# Nanobody substitutions against a bacterial GIY-YIG domain protein

The target is a bacterial GIY-YIG domain-containing protein.

Target sequence: MLHFYIARCADNSLYCGSCKDLQSRENIHNTGKGAKYTRSRRPIRIVYSEEFPTLSEAMRREAQVKRWTKAQKEMLIRKHIRQ

Starting nanobody, numbered sequentially: QVQLVETGGGLVQAGGSLRLSCVASGGTGSIYAVGWFRQAPGKERDFVAGIDGKSGSTYYQDSVKGRFTISRDNAKNTVYLQMNSLKPEDTAVYYCKAAVDDPDDPSDFYAVWGRGTLVTVSS

Predicted structure:
């Protein structure tokens, strides 16, 4: 299964991405090998995810959610039970 | 590292067709999936179409279904976007994005973007 995810950065901003493995992706971000945006905002943690059978579906969802306001992204996170 | 180059953009009349190419070269990683995105002036990049893995499964944004077709030629390391029945609202810079298996971490992938190719559809 492939994942769309939302990560929370150290400055409380949100980052959207797609990956094969959530734990590996979080580690890549936190070692500084991830996206430019997250490199300067470490540590990050993944706070929300959705599973998809294909990466194209995850990328489609990522593009959709990236256009949302922070408030809309926060509401999506809250609807999925707190961990 | 894998590099992507888009070609095939240009000026076309409404109702016309274009075929975009995304050619991958360099690097030692395998390409897992390729997607086409577009960015209209003043807007964020939006998903257009994707083609996945060994399955070849394809996915389309609703606004392009039936008009656009994504395909690939593995022998040429090329992914195509055939765009038919073009409309002025399709005007954008079109980018390809590849998910490439990371040779340092085979349990995940890294993303590579092309530089983009401009498509202008005139009425």
């Amino acid at each position: 299964m492939l994942h769309f995810y939302i990560a929370r950065c150290a400055d409380n901003s949100l980052y959207c991405g797609s990956c094969k493995d959530l734990q590996s992706r979080e580690n890549i971000h936190n070692t500084g090998k991830g996206a430019k945006y997250t490199r300067s905002r470490r540590p990050i943690r993944i706070v929300y995810s959705e599973e998809f059978p294909t990466l194209s579906e995850a990328m489609r969802r990522e593009a959709q959610v990236k256009r949302w306001t922070k408030a809309q992204k926060e509401m999506l996170i809250r609807k999925h039970i707190r961990q | 590292q894998v590099q992507l180059v888009e070609t095939g953009g240009g000026l076309v009349q409404a109702g016309g067709s274009l075929r975009l190419s995304c050619v991958a070269s360099g690097g030692t990683g395998s390409i897992y999936a390729v997607g086409w995105f577009r960015q209209a002036p003043g807007k964020e990049r939006d998903f257009v179409a994707g083609i996945d893995g060994k399955s070849g499964s394809t996915y389309y944004q609703d606004s392009v279904k039936g008009r656009f077709t994504i395909s690939r030629d593995n022998a040429k390391n090329t992914v195509y976007l055939q765009m038919n029945s073009l409309k002025p609202e399709d005007t954008a810079v079109y980018y390809c994005k590849a998910a490439v298996d990371d040779p340092d971490d085979p349990s995940d992938f890294y993303a590579v973007w092309g530089r983009g190719t401009l498509v202008t559809v005139s009425s």

All structures and binding outcomes here are computed predictions, not measurements.

## The CDR3 and CDR1 loops

Step 1 makes A99L in CDR3, and the variant scores below the starting design. Neither can be placed reliably on the target, so contacts offer no explanation.

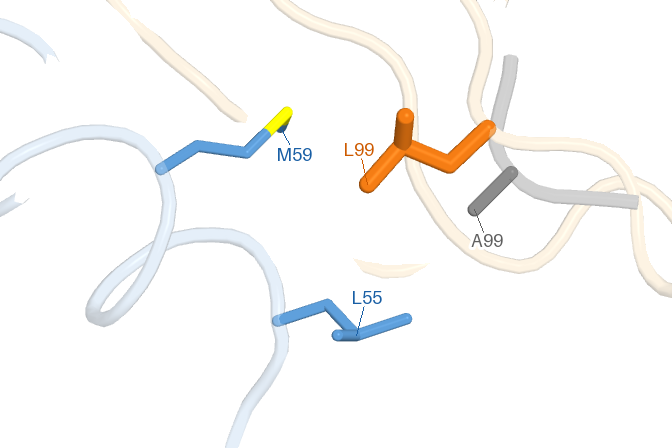
A99L near target L55 and M59, with the old side chain gray, the new one orange and the target blue. Here and below, any dashes link polar atoms that lie close in one sampled model; the discussion ignores those that don't recur across predictions.

Step 2 combines D101E and S107T in CDR3, and predicted affinity is lower. Both are conservative substitutions, and the binding mode stays uncertain.

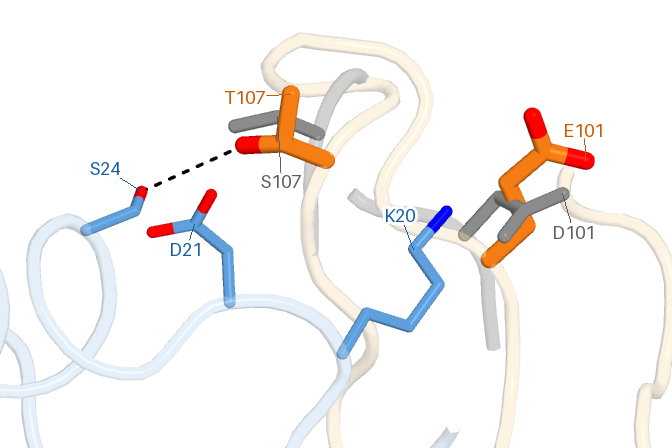
D101E and S107T with target K20, D21 and S24.

With Y32W in CDR1 and S107N, step 3 is predicted to bind more weakly. Again there is no dependable model of the complex to interpret.

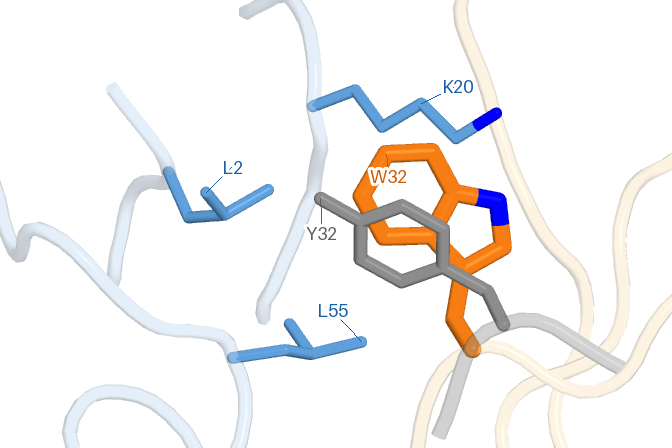
Y32W with target L2, K20 and L55.

Step 4 pairs Y32L with D105N, and the modelled interface improves. A defined binding mode appears: binder L32 rests against target L55, while binder N105 hydrogen-bonds to target S24 and lies against I28. Leucine is a natural partner for another leucine, and a neutral amide may sit beside isoleucine more easily than a carboxylate, but the two effects cannot be separated. This variant becomes the template, the design on which further substitutions are made.

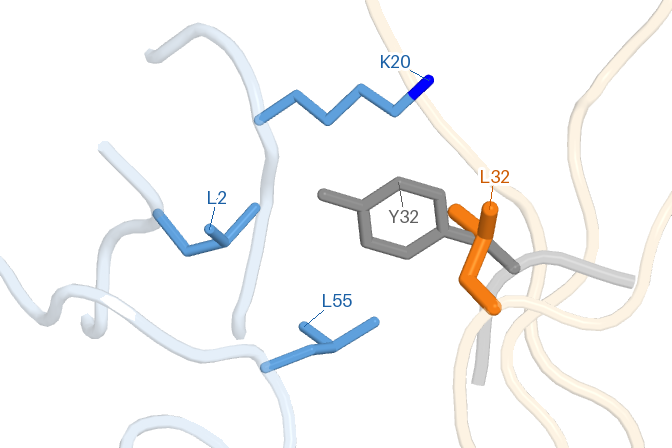
Y32L with target L2, K20 and L55.

## The surface around target L55 and M59

Step 5 introduces A99D and F109D, and predicted affinity is far lower. In the template, binder A99 only grazes target L55, whereas binder F109 lies against target S18, C19, K20 and L55 and makes a backbone hydrogen bond to R25. The variant has no reliable binding mode. Losing the ring and placing charges beside a leucine are both plausible causes.

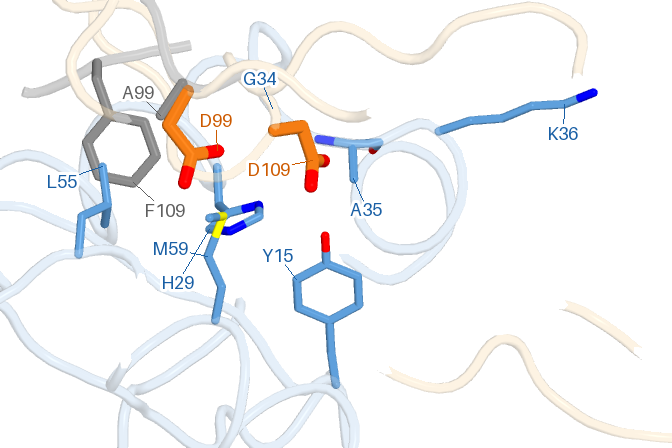
A99D and F109D, laid onto the template's pose, with target Y15, H29, G34, A35, K36, L55 and M59.

G50F in CDR2 and D108N in CDR3 make up step 6, which scores below the template. Binder G50 hardly reaches target S56, while F50 covers S56, M59 and R60. Binder N108 touches target I28 but lacks the aspartate's salt bridge to R25 and hydrogen bond to the K20 backbone. Elsewhere, binder P106 gains a backbone hydrogen bond to target K20, binder A33 leaves target L55, and binder Y59 moves from target T54 to R60. The lost charge pair may outweigh the added contacts, although crowding by F50 could also contribute.

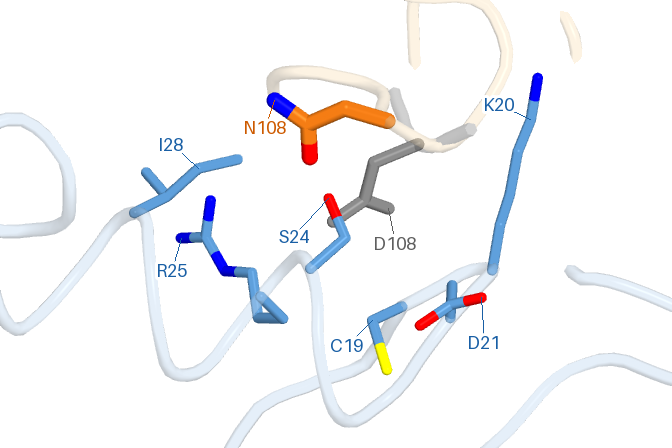
D108N with target C19, K20, D21, S24, R25 and I28.

Step 7 returns to A99L, and predicted affinity is higher. Where alanine just brushes target L55, leucine meets both L55 and M59. Binder framework residues F37 and F47 also reach target M59, and binder D52 gains a hydrogen bond to the target L55 backbone, while binder Y59 gives up target T54 and S56. Leucine appears to fill out a hydrophobic cluster. The contrast with step 1 suggests that this helps only once the surrounding interface is established. A99L joins the template.

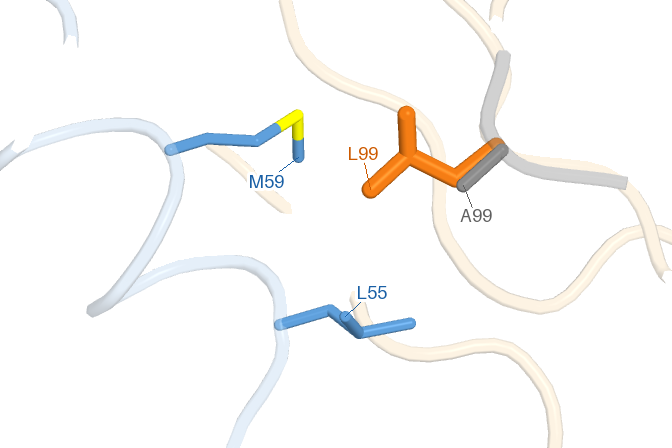
A99L with target L55 and M59.

In step 8, K97T at the base of CDR3 is predicted to bind much more weakly. Binder K97 touches target M59 and E62 only lightly, yet with threonine the complex is no longer well defined. Such slight contacts do not explain so large a loss.

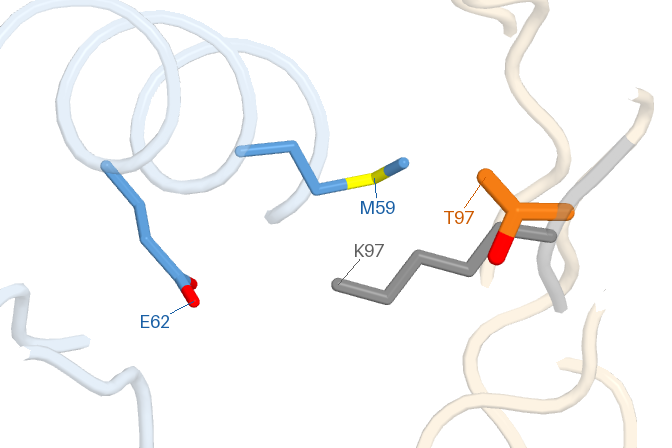
K97T with target M59 and E62.

Step 9 makes V34M in CDR1, and the modelled interface deteriorates sharply. Both side chains make only marginal contact with target M59. However, binder F47 loses target M59, and binder Y59 shifts from target R60 back to T54 and S56. Position 34 usually faces the nanobody core, so the longer methionine may disturb the binding surface from beneath.

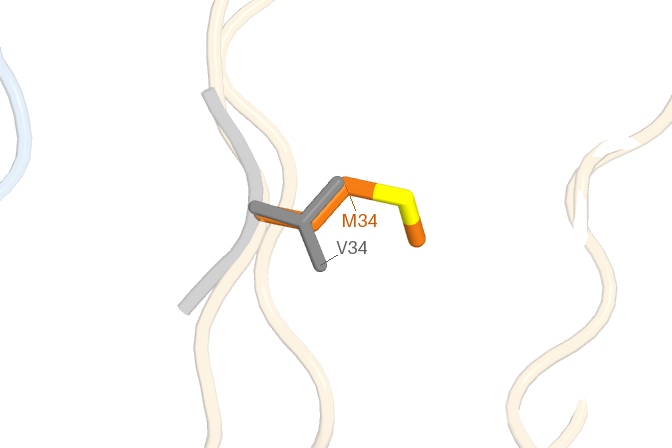
V34M, with no target residue close enough to be drawn.

## CDR2 and CDR3 across the target helices

S107L, in step 10, leaves predicted affinity about the same. Binder S107 skims target K20, D21 and S24, and leucine settles against S24. A larger hydrophobic group seems to gain little on this polar edge.

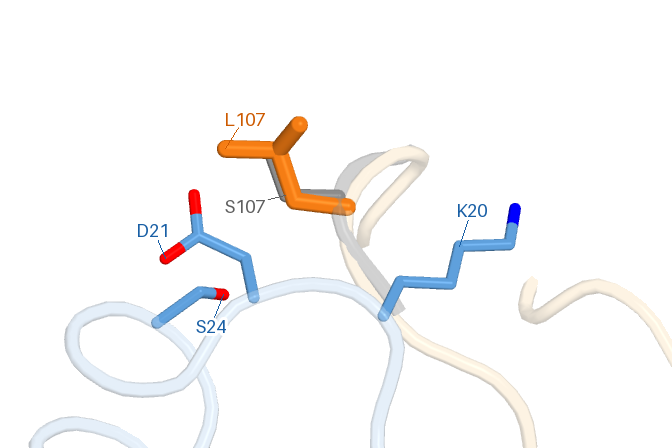
S107L with target K20, D21 and S24.

Step 11 combines Y59S and L99S and scores about level with the template. Binder Y59 lies along target E57 and R60, whereas S59 touches and hydrogen-bonds to target S56. Binder S99 keeps target L55 but not M59. Binder F37, E44 and I51 lose their respective contacts with target M59, R67 and S56. Meanwhile, target R60 gains a backbone hydrogen bond from binder Y60 and a salt bridge with binder D62, although the like-charged binder K65 also comes close. New polar contacts may offset the lost packing. The template is retained.

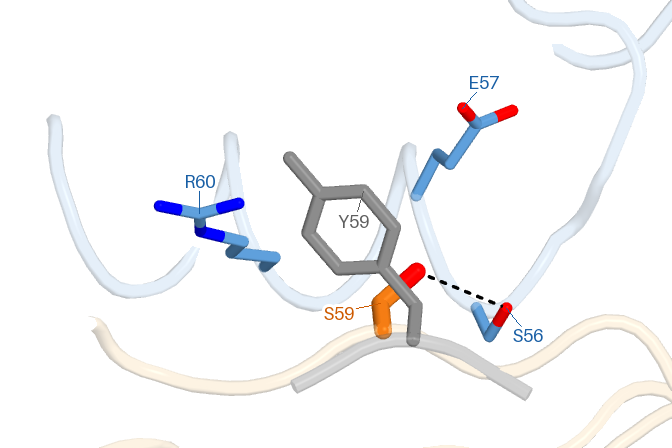
Y59S with target S56, E57 and R60.

With G50R and F109G in step 12, the modelled interface deteriorates severely and no credible placement remains. A long, charged side chain replaces the binder glycine beside target S56, and the ring spanning target S18, C19, K20 and L55 is removed. Either could be responsible, though the large loss shared with step 5 is consistent with an anchoring role for binder F109.

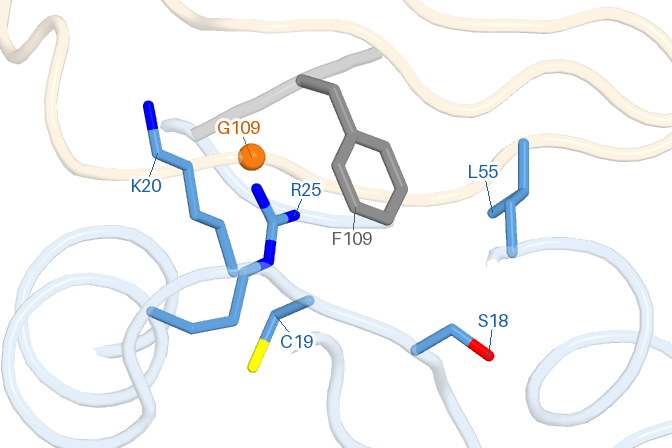
F109G with target S18, C19, K20, R25 and L55.

Step 13 makes N105F, with no appreciable change in predicted affinity. In this template binder N105 rests on target I28. Phenylalanine keeps that contact and extends to target K33, but the added surface brings no evident benefit.

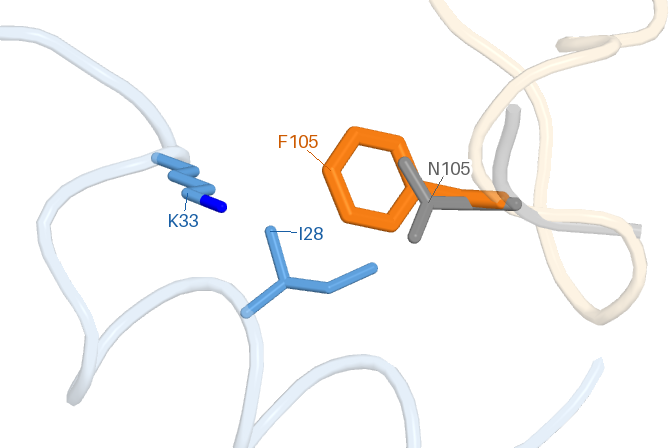
N105F with target I28 and K33.

Step 14, D52V with N105Y, scores far below the template and loses its defined binding mode. Binder D52 sits against target T54 and hydrogen-bonds to the backbone of L55 and S56 and to the S56 side chain. Aspartate is well suited to capping the start of a helix in this way, and valine cannot do so. Since position 105, beside target I28, tolerates phenylalanine, D52V is the likelier cause, though it is not tested alone.

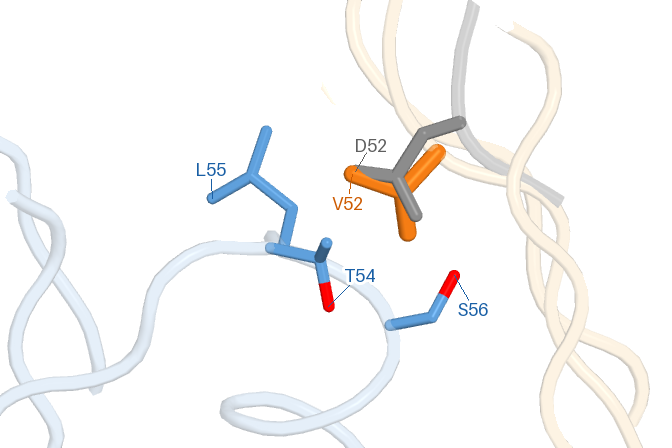
D52V, laid onto the template's pose, with target T54, L55 and S56.

For N105Q in step 15, the modelled interface is essentially as good as before. The longer amide keeps the contact with target I28, and binder S107 gains a hydrogen bond to target S24, too little to displace the template.

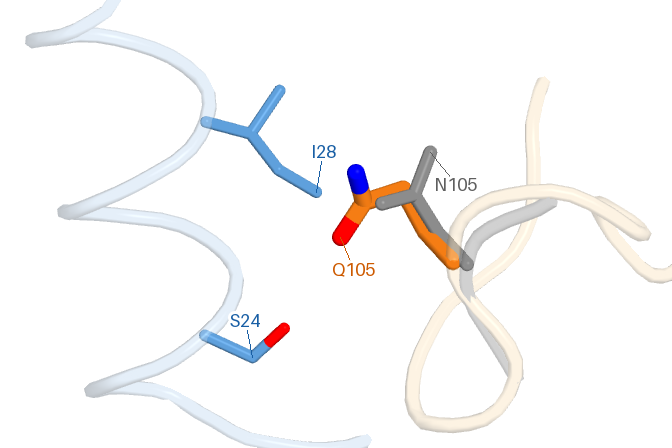
N105Q with target S24 and I28.

## CDR1 and the residues around it

Step 16 makes A33V, and predicted affinity is much lower. Binder A33 fits against target L55, while valine touches L55, S56 and M59. The wider contact may reflect crowding, with a branched side chain forced into a space that suits a methyl group.

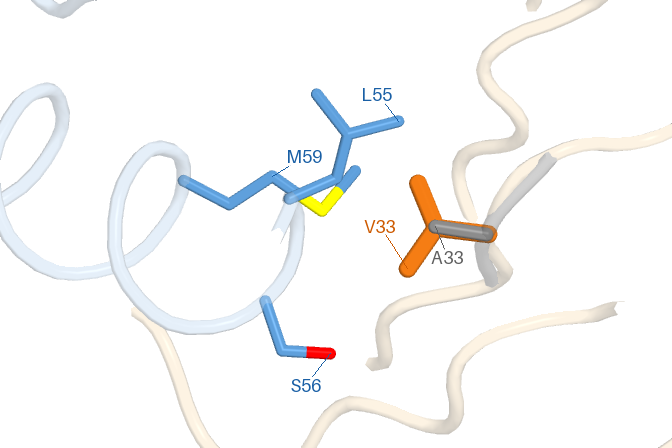
A33V with target L55, S56 and M59.

## Peripheral contacts in CDR2 and CDR3

In step 17, S107Q scores roughly the same as the template. Like serine, glutamine only brushes target K20, D21 and S24, so its extra reach finds no firm partner.

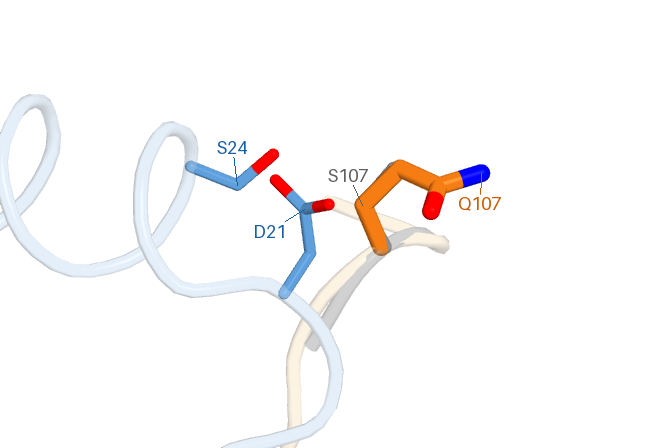
S107Q with target D21 and S24.

Step 18 makes K97N, and the variant is predicted to bind far more weakly. As with threonine, the complex becomes uncertain once the lysine near target M59 and E62 is gone. Both replacements are shorter and neutral, so lysine may supply reach, attraction to target E62 or support for CDR3. The contacts do not settle which.

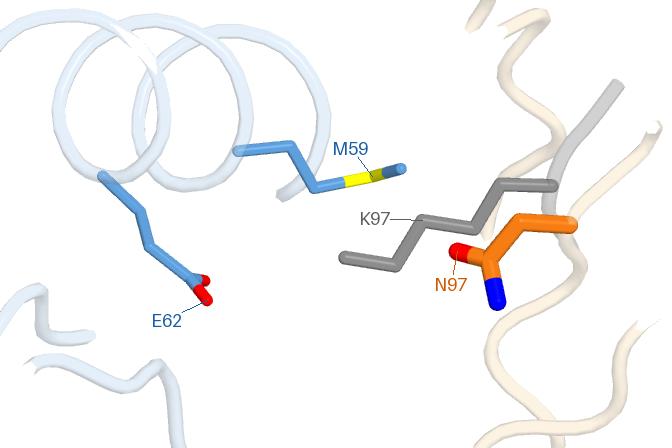
K97N with target M59 and E62.

Step 19 combines S55G in CDR2 with S107N, and the modelled interface improves. Binder position 55 makes no lasting contact with either residue, and binder N107 grazes target K20, D21 and S24 just as serine does, so contacts do not explain the gain. Glycine might ease the CDR2 turn near binder D52, but neither substitution is isolated. Both are carried forward.

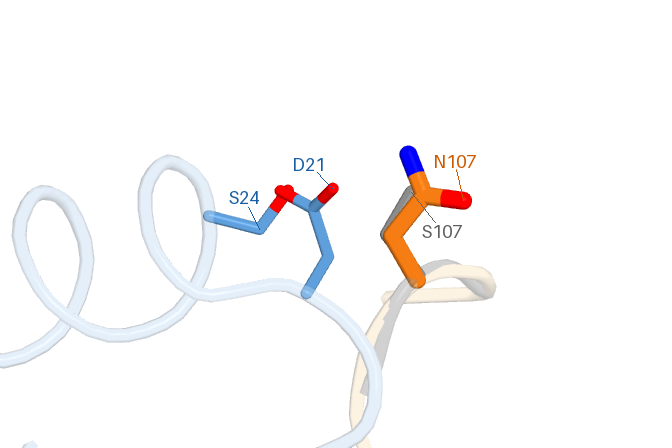
S107N with target D21 and S24.

## The complex as a whole

The best design is that of step 19, carrying Y32L, S55G, A99L, D105N and S107N. It scores far above the starting nanobody, and its interface is predicted with moderate confidence.

Final nanobody: QVQLVETGGGLVQAGGSLRLSCVASGGTGSILAVGWFRQAPGKERDFVAGIDGKGGSTYYQDSVKGRFTISRDNAKNTVYLQMNSLKPEDTAVYYCKALVDDPDNPNDFYAVWGRGTLVTVSS

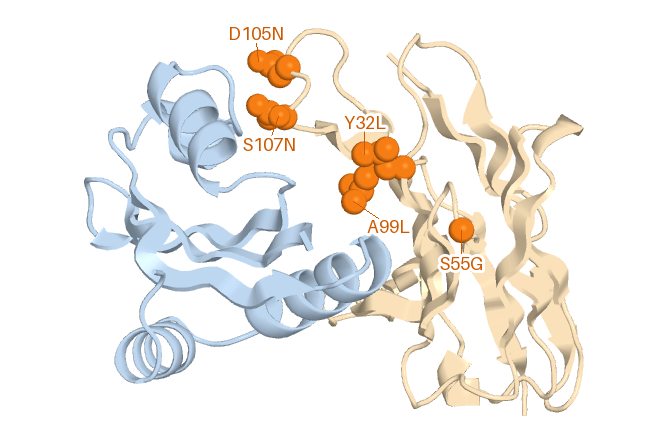
The final complex, with the target pale blue, the binder pale orange and side chains that differ from the start as orange spheres.

## What the target wants from a binder

The predictions favor a closely fitted hydrophobic surface over target L55 and M59. Binder L32, A33 and F109 meet the leucine, binder F37, F47 and K97 meet the methionine, and binder L99 spans both. Position 109 appears to want a large ring, position 33 a small side chain and position 97 lysine. Leucine helps at 99 in an established interface, although serine is tolerated there alongside Y59S.

Around this core, the models favor acidic binder residues: D52 at the helix start formed by target T54 to S56, and D108, D101 and D46 in salt bridges with target R25, K20 and R67, respectively. Binder positions 105 and 107 accept varied neutral side chains, with little predicted gain from size alone.

The predictions argue against enlarging binder A33 or V34 and against replacing K97 with a short, neutral residue. On the weaker evidence of paired substitutions, they also disfavor removing binder F109, D52 or D108, adding bulk at 50 and placing an acid at 99. More contacts do not by themselves raise predicted affinity.